The starting design is an antibody Fv, a heavy and a light variable domain, directed at a nitroreductase from Actinomycetes. It has no settled position on the target, so none of its residues can be assigned a reliable contact. All the structures and effects described here are computational predictions, judged at the binding interface, and none is a measurement.

Target sequence: MTNVDTPDGLDGEYAPSPRERIREQVRAYEASAGTEGGTLEDRPVVILTSVGAKSGLVRKNPVMRIVDGDNYIAVASAAGSPTHPSWYANLVAHPLVRIQDGPDVGEYVAREVTGEEKTYFWGVAEQFWPHFPEYRQLARGREIPVFVLEPARAARR

Starting design: VH: EVQLVQSGAEVKKPGASVKVSCKASGYTFTDYNMHWVRQAPGQGLEWIGYIFPENGTTTYARKFQGRVTMTADTSTSTVYMELSSLRSEDTAVYYCARQSEDSLTAIGYWGQGTLVTVSS VL: DVQVTQSPSSLSASVGDRVTITCRSSQSAENDFGIIWLSWYLHKPGKAPQLLIYEASNRASGVPDRFSGSGSGTDFTLTISSLQPEDFATYYCQQGSLHSSTFGQGTKVEIK

The two are predicted to dock like this:
């Protein structure tokens, strides 16, 4: 789709996941305000909406619900895969994202964290999912990226 | 070379507890889950649970909840499994077994087994 | 709880035979991340079990080419293309997760 305009944001054309499990979970979650399709590995999820780094199409992914105050934390673990999840590139290229958390929907600005700040947010993530360290070991040589997702209005301050 | 060396055979009375040890060597102890699996005479393999030694996180099979405790001592590279309120049905060979390098849930390396006999 | 059933419970075969063992799970073995956490093991009396196949179809290191795994969803198969004398053993499938793990009841492969 070389002639498809880059979307003006999160209201562009939606490209459902090619993976049926993800596609159906997103559909069920959105249709039920999170009461169906609401878990990954028995932990709550949110729906992350992002703009495709290359395609400009809107993508949606269930990710674990990790919160710190008004912020969401997105851990690009891909269950310890040696490669980043596809949405990593989306957040780097197009940091404005949408999060649906049950009935609540909001816009956030993604910022990849490093150094001591990453150590802090990794610690927050471990409180929500104690298996993240296992993913880090399985990922072998791939450092797992961590994003803080700050509310779009607050992030401008 | 990965090696898992377990403590010796035990004979226990019903109602007692047993604590089996498993000393690991040949790899970074904190990198992998350690599972416990048992096999009663004439039966198949039965998963008991695992511990991740890096942070002590444990996950136990529902059947053993409330009776099993797994711990790890990183200074000695040793995991322990304690099973309480023993019954004759707990007579089995108990294996410690390390997670495979290639999958979080596959079990790649096994100890030699520890026979626990529960009899009056 | 996930239930895992193997078929057959036992079989007799000759060296050189093609052997097929099936494993059925009460729930899909594919986790929420798209990984199939189903493994196969070989177990001989007096020895520790040995991992043969992980993630349904990947041969563990050092496992001969005659062992292969296949399947998806709830139905999985271990195939031994040409049975060797050292292959007479009990075989187990295992469906795992970060929350639980279940072994099948085992399939004993005996010499005919």
């Amino acid at each position: 789709m070389t002639n498809v305009d880059t979307p003006d944001g999160l209201d562009g054309e939606y490209a459902p996941s090619p993976r049926e499990r993800i596609r159906e979970q997103v559909r069920a979650y959105e249709a039920s305000a999170g009461t169906e399709g609401g878990t990954l590995e028995d932990r709550p999820v949110v729906i992350l909406t992002s703009v495709g780094a290359k395609s400009g199409l809107v993508r949606k992914n269930p990710v674990m619900r990790i919160v710190d105050g008004d912020n969401y934390i997105a851990v690009a673990s891909a269950a310890g895969s040696p490669t980043h999840p596809s949405w990593y590139a989306n957040l780097v290229a197009h940091p404005l994202v949408r999060i649906q958390d049950g009935p609540d929907v909001g816009e956030y600005v993604a910022r990849e964290v490093t150094g001591e700040e990453k150590t802090y947010f990794w610690g927050v993530a471990e409180q929500f999912w104690p298996h993240f360290p296992e993913y880090r070991q399985l990922a072998r040589g791939r450092e797992i990226p961590v994003f803080v997702l700050e509310p779009a209005r607050a992030a401008r301050r | 070379e990965v090696q898992l060396v377990q403590s010796g055979a035990e004979v226990k009375k019903p109602g007692a507890s047993v604590k089996v040890s498993c000393k690991a060597s040949g790899y970074t102890f904190t990198d992998y889950n350690m599972h416990w699996v048992r096999q009663a005479p004439g039966q198949g393999l039965e998963w008991i649970g695992y511990i991740f030694p890096e942070n002590g996180t444990t996950t136990y099979a529902r059947k053993f909840q409330g009776r099993v405790t797994m711990t790890a001592d990183t200074s000695t590279s040793t995991v322990y499994m304690e099973l309480s309120s023993l019954r004759s049905e707990d007579t089995a060979v108990y294996y410690c077994a390390r997670q495979s390098e290639d999958s979080l849930t596959a079990i790649g390396y096994w100890g030699q087994g520890t026979l626990v006999t529960v009899s009056s | 709880d996930v239930q895992v059933t193997q078929s057959p419970s036992s079989l007799s075969a000759s060296v050189g035979d093609r052997v097929t063992i099936t494993c059925r799970s009460s729930q899909s073995a594919e986790n929420d991340f798209g990984i199939i956490w189903l493994s196969w093991y070989l177990h001989k009396p007096g020895k520790a079990p040995q991992l043969l196949i992980y993630e349904a179809s990947n041969r563990a290191s050092g496992v001969p080419d005659r062992f292969s795994g296949s399947g998806s969803g709830t139905d999985f198969t271990l195939t031994i293309s040409s049975l060797q004398p050292e292959d007479f053993a009990t075989y187990y499938c295992q469906q795992g997760s970060l929350h639980s793990s279940t072994f099948g009841q085992g399939t004993k492969v005996e010499i005919k």

Residues are numbered sequentially along each chain rather than by an antibody scheme, and binder residues are marked heavy or light. Each step mutates the best design so far, the incumbent, and is compared with it.

## Step 1: heavy F52K

Heavy Phe52, in CDR-H2 and without a defined partner, trades its aromatic ring for a flexible, positively charged lysine. The mutation is predicted to weaken binding and is dropped. The Fv remains unplaced, so no contact shows whether the lost ring or the added charge is responsible.

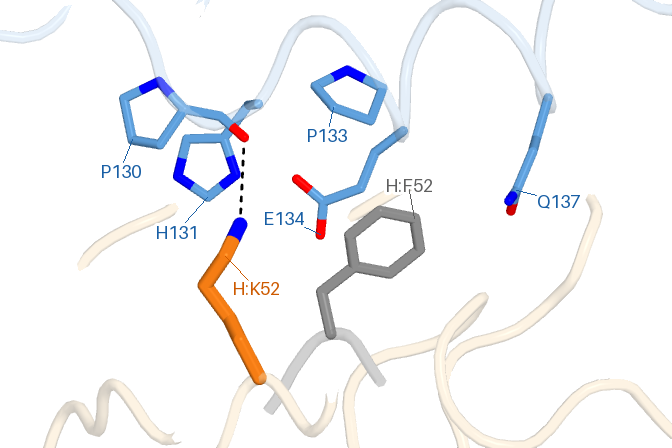
Heavy F52K is shown with the old side chain in gray, the new one in orange, and target residues including His131, Pro133 and Glu134 in blue. In every panel, a dashed line is a polar contact in that particular model; the text follows the consensus of the predictions, so the two can differ.

## Step 2: heavy L104I

In CDR-H3, heavy Leu104, whose contacts are unknown, becomes its isomer isoleucine. Predicted binding weakens, and leucine stays. No clear pose emerges, but since size and hydrophobicity hardly change, moving the branch closer to the backbone may be what costs.

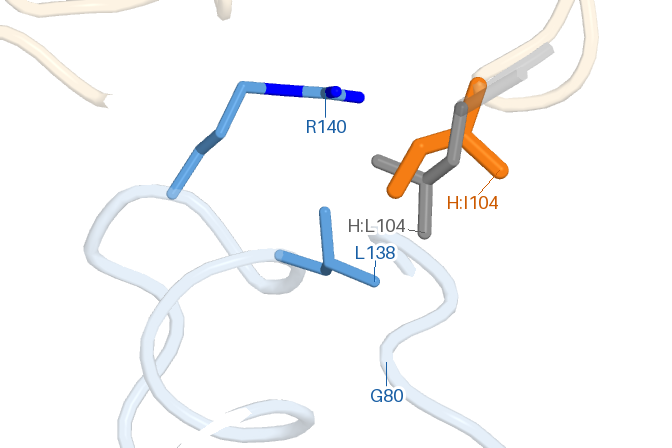
Heavy L104I is shown with target Gly80, Leu138 and Arg140, the old binder superimposed on the new pose.

## Step 3: heavy E101D and light N31R

Heavy Glu101 in CDR-H3 shortens to aspartate, while light Asn31 in CDR-L1 becomes a long, basic arginine. Neither has an established contact. Together the mutations are predicted to weaken binding, and both are discarded. The placement stays uncertain, and their effects cannot be separated.

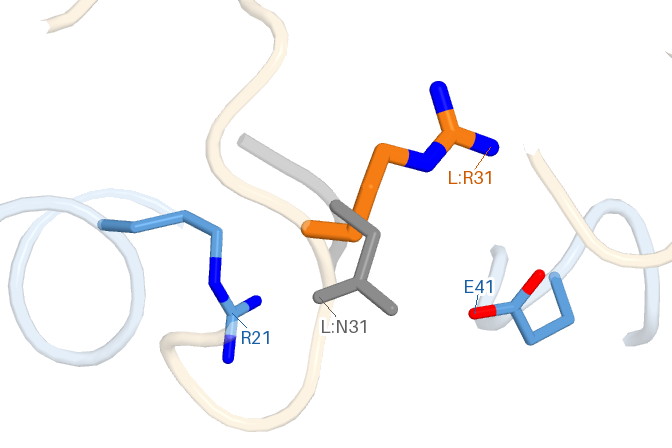
Light N31R is drawn with target Arg21 and Glu41.

## Step 4: heavy F52K and light G34D

Lysine again replaces heavy Phe52, now alongside an aspartate for light Gly34 in CDR-L1, both at sites with no known partners. The pair weakens predicted binding and is set aside. There is still no dependable pose, and the added acid does not turn the lysine variant into a gain.

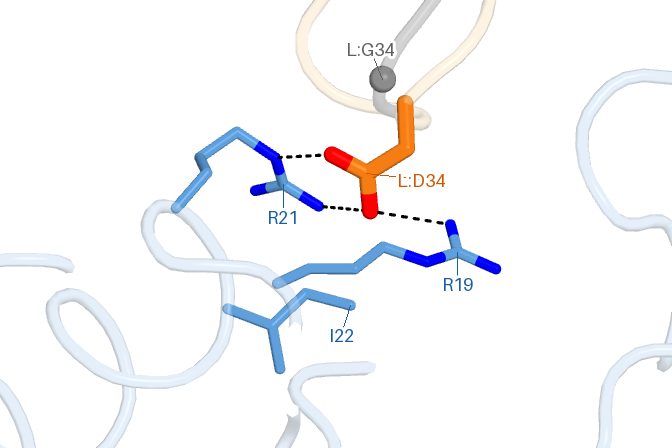
Light G34D appears with target Arg19, Arg21 and Ile22.

## Step 5: heavy N55V and heavy D102Q

Heavy Asn55 in CDR-H2 becomes a hydrophobic valine, and heavy Asp102 in CDR-H3 becomes a neutral glutamine. What the original residues touch is unresolved. Binding is predicted to weaken, so the incumbent stands. Losing either a polar group or a charge could matter, but the variant offers no reliable contacts to decide between them.

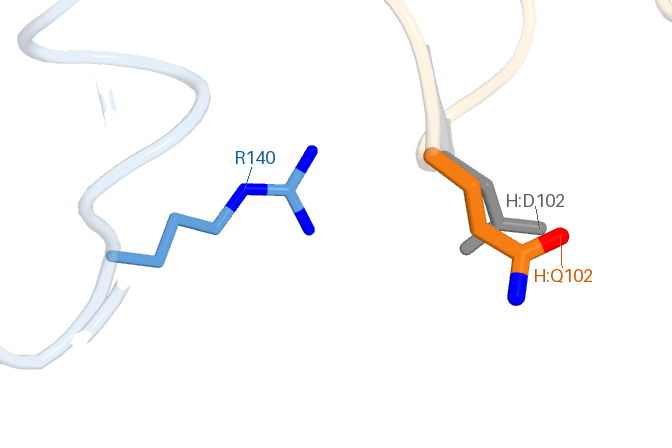
Heavy D102Q is shown with target Arg140.

## Step 6: heavy F52H and heavy T57N

Two CDR-H2 residues without assigned contacts change: heavy Phe52 takes the smaller, more polar ring of histidine, and heavy Thr57 becomes asparagine. This is predicted to weaken binding, and neither is kept. The Fv finds no definite position, leaving the cause open.

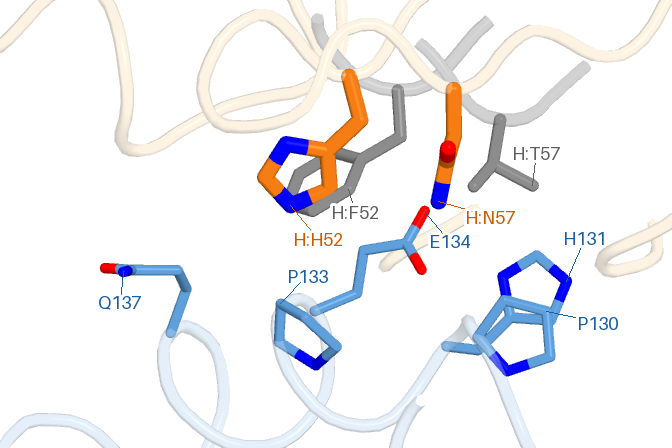
Heavy F52H and T57N are drawn with target Pro130, His131, Pro133, Glu134 and Gln137.

## Step 7: heavy F52I and light D32W

Heavy Phe52 becomes isoleucine, and light Asp32 in CDR-L1 becomes a bulky tryptophan. Neither old residue has a defined partner. Predicted binding is about unchanged, and the starting design remains the incumbent.

This variant does adopt a clear pose. Heavy Ile52 rests against target Pro130, His131 and Glu134. Light Trp32 lies against target Arg21, Ile22, Gln25, Leu40 and Pro62, with a hydrogen bond to Gln25 and a backbone hydrogen bond to Arg19. An indole suits such a mixed polar and hydrophobic surface, so the contacts do not explain the lack of gain.

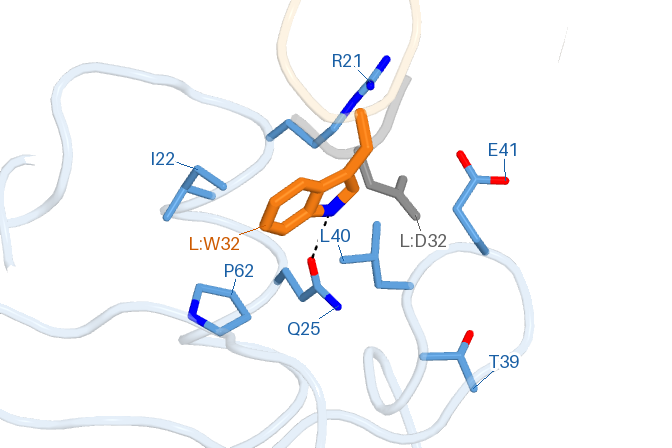
Light D32W is shown with target residues including Arg21, Ile22, Gln25, Leu40 and Pro62.

## Step 8: light E30D and light G34Y

In CDR-L1, whose placement in the incumbent is unknown, light Glu30 shortens to aspartate and light Gly34 becomes tyrosine. The combination is predicted to weaken binding and is dropped. Shorter reach or a less flexible loop might contribute, though there is no trustworthy pose to check against.

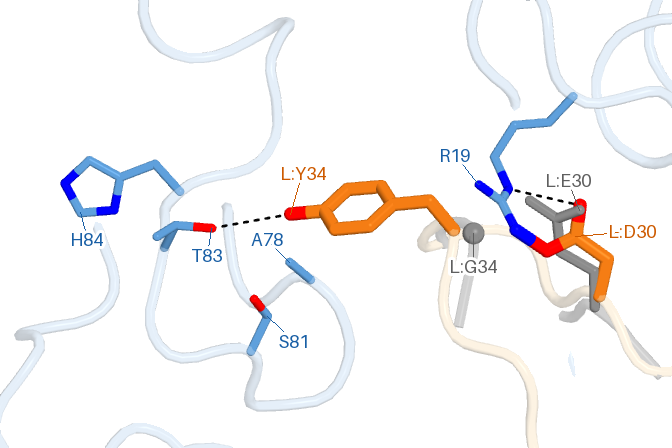
Light G34Y and E30D appear with target Arg19, Ala78, Ser81, Thr83 and His84, the old binder overlaid on the new pose.

## Step 9: heavy L104M

Heavy Leu104, still without known contacts, becomes an unbranched, more flexible methionine. The change weakens predicted binding, and leucine is retained. The pose stays unresolved. With isoleucine also losing, this position seems to favor the shape of leucine over hydrophobicity alone.

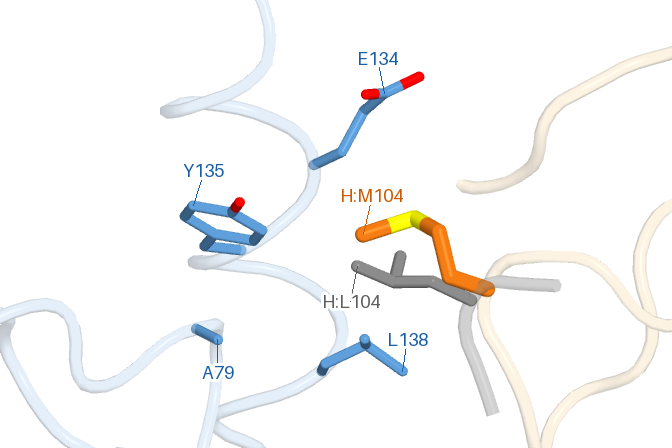
Heavy L104M is drawn with target Ala79, Glu134, Tyr135 and Leu138.

## Step 10: light D32S and light F33L

Serine removes the charge of light Asp32, and leucine removes the ring of its CDR-L1 neighbor, light Phe33. Their partners in the incumbent are undetermined. Binding is predicted to weaken, and both mutations are discarded. No firm interface forms that would point to either as the cause.

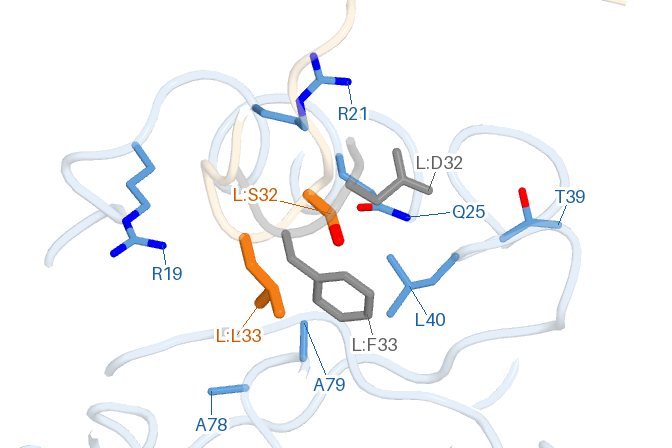
Light F33L and D32S are shown with target residues including Arg19, Arg21, Leu40, Ala78 and Ala79.

## Step 11: heavy F52S and light H99N

Heavy Phe52 shrinks to serine, and light His99 in CDR-L3 becomes asparagine, replacing two rings of unknown contact with small polar groups. The pair is predicted to weaken binding and is not carried forward. Lost packing surface is a possible reason, but the variant has no settled pose to confirm it.

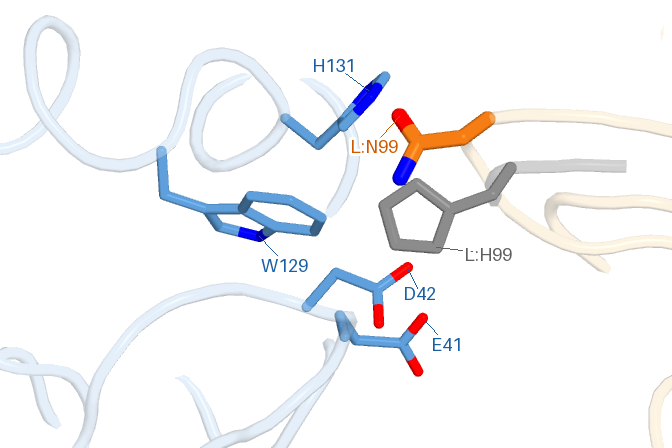
Light H99N appears with target Glu41, Asp42, Trp129 and His131.

## Step 12: heavy F52W

Heavy Phe52, with no contacts yet assigned, grows into tryptophan. Predicted binding weakens, so phenylalanine stays. The placement is again uncertain. Since lysine and tryptophan each lose as single mutations, a moderately sized hydrophobic side chain may fit best, which is also compatible with the even result of the isoleucine pair.

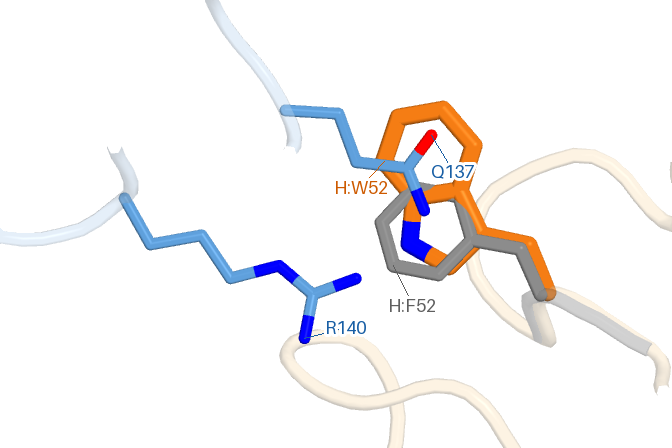
Heavy F52W is shown with target Gln137 and Arg140, the old binder superimposed on the new pose.

## Step 13: light G34Q and light L98T

Light Gly34 gains a glutamine side chain, and light Leu98 in CDR-L3 becomes a smaller, polar threonine. Neither starts with a known partner. The mutations leave predicted binding about level and are not adopted.

The variant has a definite pose, in which light Gln34 lies along target Arg19 and hydrogen bonds to it. Light Thr98 hydrogen bonds to target Glu41 and touches Trp129 and His131. These polar bonds may do little more than replace bonds to water.

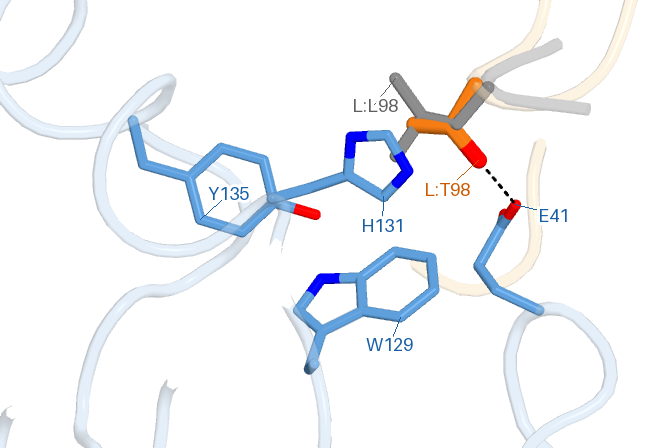
Light L98T is drawn with target Glu41, Trp129, His131 and Tyr135.

## Step 14: light F33Y

Light Phe33 in CDR-L1, whose contacts are unknown, gains a hydroxyl to become tyrosine. The mutation is predicted to strengthen binding, and this design becomes the incumbent.

The Fv now has a clear position, with light Tyr33 against target Ala78 and Ala79. Small alanine side chains let a flat ring approach closely. The hydroxyl may make the ring's tip more comfortable at a partly exposed site, but no hydrogen bond is seen for it, so the contacts do not fully explain the gain.

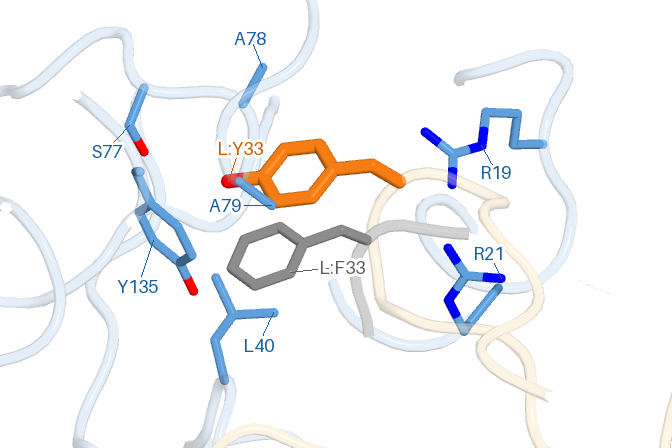
Light F33Y is shown with target residues including Leu40, Ser77, Ala78, Ala79 and Tyr135.

## Step 15: light N31G

Light Asn31, which only grazes target Arg21 and Glu41, loses its side chain. Binding is predicted to weaken, and the incumbent keeps asparagine. The defined pose disappears too. Such light contacts hardly account for that, which suggests that asparagine helps shape CDR-L1 or that glycine leaves the loop too mobile.

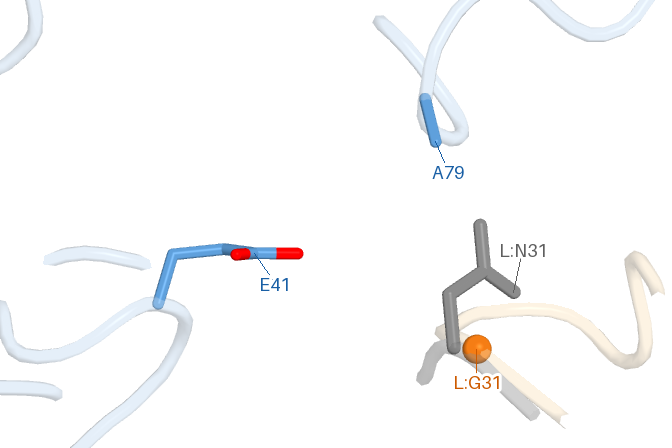
Light N31G appears with target Glu41 and Ala79.

## Step 16: light D32E and light Y33M

Light Asp32 lengthens to glutamate, and light Tyr33 becomes methionine. The aspartate makes a backbone hydrogen bond to target Arg21, touches Leu40 and sits near the like charge of Glu41, while the tyrosine covers target Ala78 and Ala79.

The pair is predicted to weaken binding and is dropped. The variant no longer holds a clear pose. Methionine lacks the flat face of tyrosine, and a longer acid might worsen repulsion from target Glu41, but neither effect is isolated.

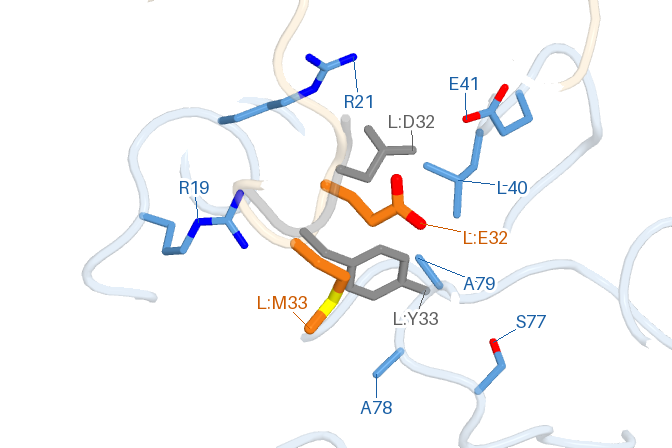
Light D32E and Y33M are drawn with target residues including Arg21, Leu40, Glu41, Ala78 and Ala79.

## Step 17: heavy Y32H and light L98Y

Heavy Tyr32 in CDR-H1, which hydrogen bonds to target Arg140, becomes histidine. Light Leu98, which rests against target Trp129, His131 and Tyr135, becomes tyrosine. Together they are predicted to strengthen binding greatly, and both join light F33Y in the incumbent.

Heavy His32 lies against target Gln137 and hydrogen bonds to it. Light Tyr98 keeps the leucine's aromatic neighbors, reaches target Glu41 and adds a hydrogen bond to Tyr135. A phenol plausibly suits this patch, whose rings also carry polar groups.

The interface shifts elsewhere as well. Heavy Asp102 gains a salt bridge with target Arg140, and light Asp32 gains packing and a backbone hydrogen bond with target Glu41. Heavy Tyr50 loses contact with target His131, heavy Leu104 leaves target Tyr135, and light His99 gives up its hydrogen bond to the backbone of target Glu41. The gain may reflect this whole rearrangement, and neither mutation can be credited alone.

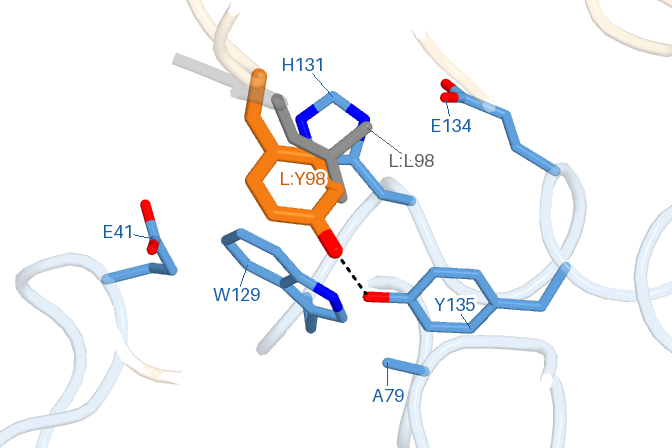
Light L98Y is shown with target residues including Glu41, Trp129, His131 and Tyr135.

## The resulting design

The best design overall carries heavy Y32H, light F33Y and light L98Y. It has a well-defined modelled interface and is predicted to bind far more strongly than the start.

Final design: VH: EVQLVQSGAEVKKPGASVKVSCKASGYTFTDHNMHWVRQAPGQGLEWIGYIFPENGTTTYARKFQGRVTMTADTSTSTVYMELSSLRSEDTAVYYCARQSEDSLTAIGYWGQGTLVTVSS VL: DVQVTQSPSSLSASVGDRVTITCRSSQSAENDYGIIWLSWYLHKPGKAPQLLIYEASNRASGVPDRFSGSGSGTDFTLTISSLQPEDFATYYCQQGSYHSSTFGQGTKVEIK

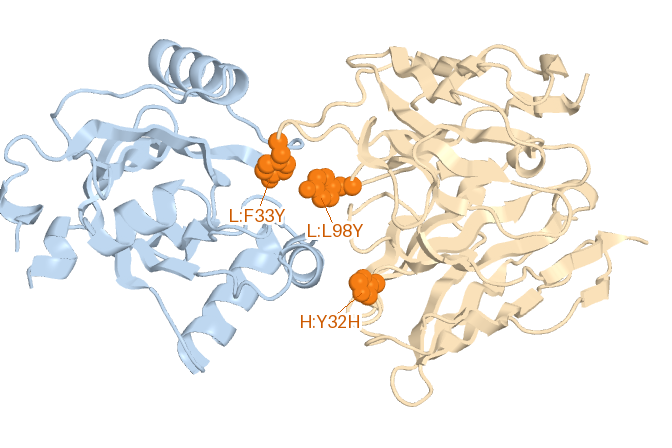
The whole final complex is shown with the target in pale blue, the binder in pale orange and the side chains that differ from the start as orange spheres.

## What this target wants

The predictions favor a heavy chain that follows the target's helical stretch from Pro133 to Leu138. Medium-sized hydrophobic residues supply the packing, with heavy Phe52 on target Pro133 and Glu134, and heavy Leu104 on target Glu134 and Leu138. Compact polar residues, heavy His32 and Asn33, hydrogen bond to target Gln137 and Glu134 respectively. Acids meet the arginines: heavy Glu54 pairs with target Arg136, heavy Asp102 with target Arg140, and light Glu30 with target Arg21. Heavy Glu101 adds a backbone hydrogen bond to target Arg140.

On the light chain, the predictions favor tyrosines. Light Tyr33, the only gain traced to a single mutation, ends up against target loop residues Leu40, Glu41 and Ala79. Light Tyr98, supported only together with heavy His32, meets target Trp129, His131 and Tyr135. Light Asp32 contacts target Leu40 and Glu41 despite the like charge.

The changes to avoid, by predicted binding, are lysine or tryptophan at heavy 52, isoleucine or methionine at heavy 104, and glycine at light 31. Polar replacements at heavy 52 such as serine and histidine, and loss of the ring at light 33, also look unfavorable, though that evidence comes only from paired mutations.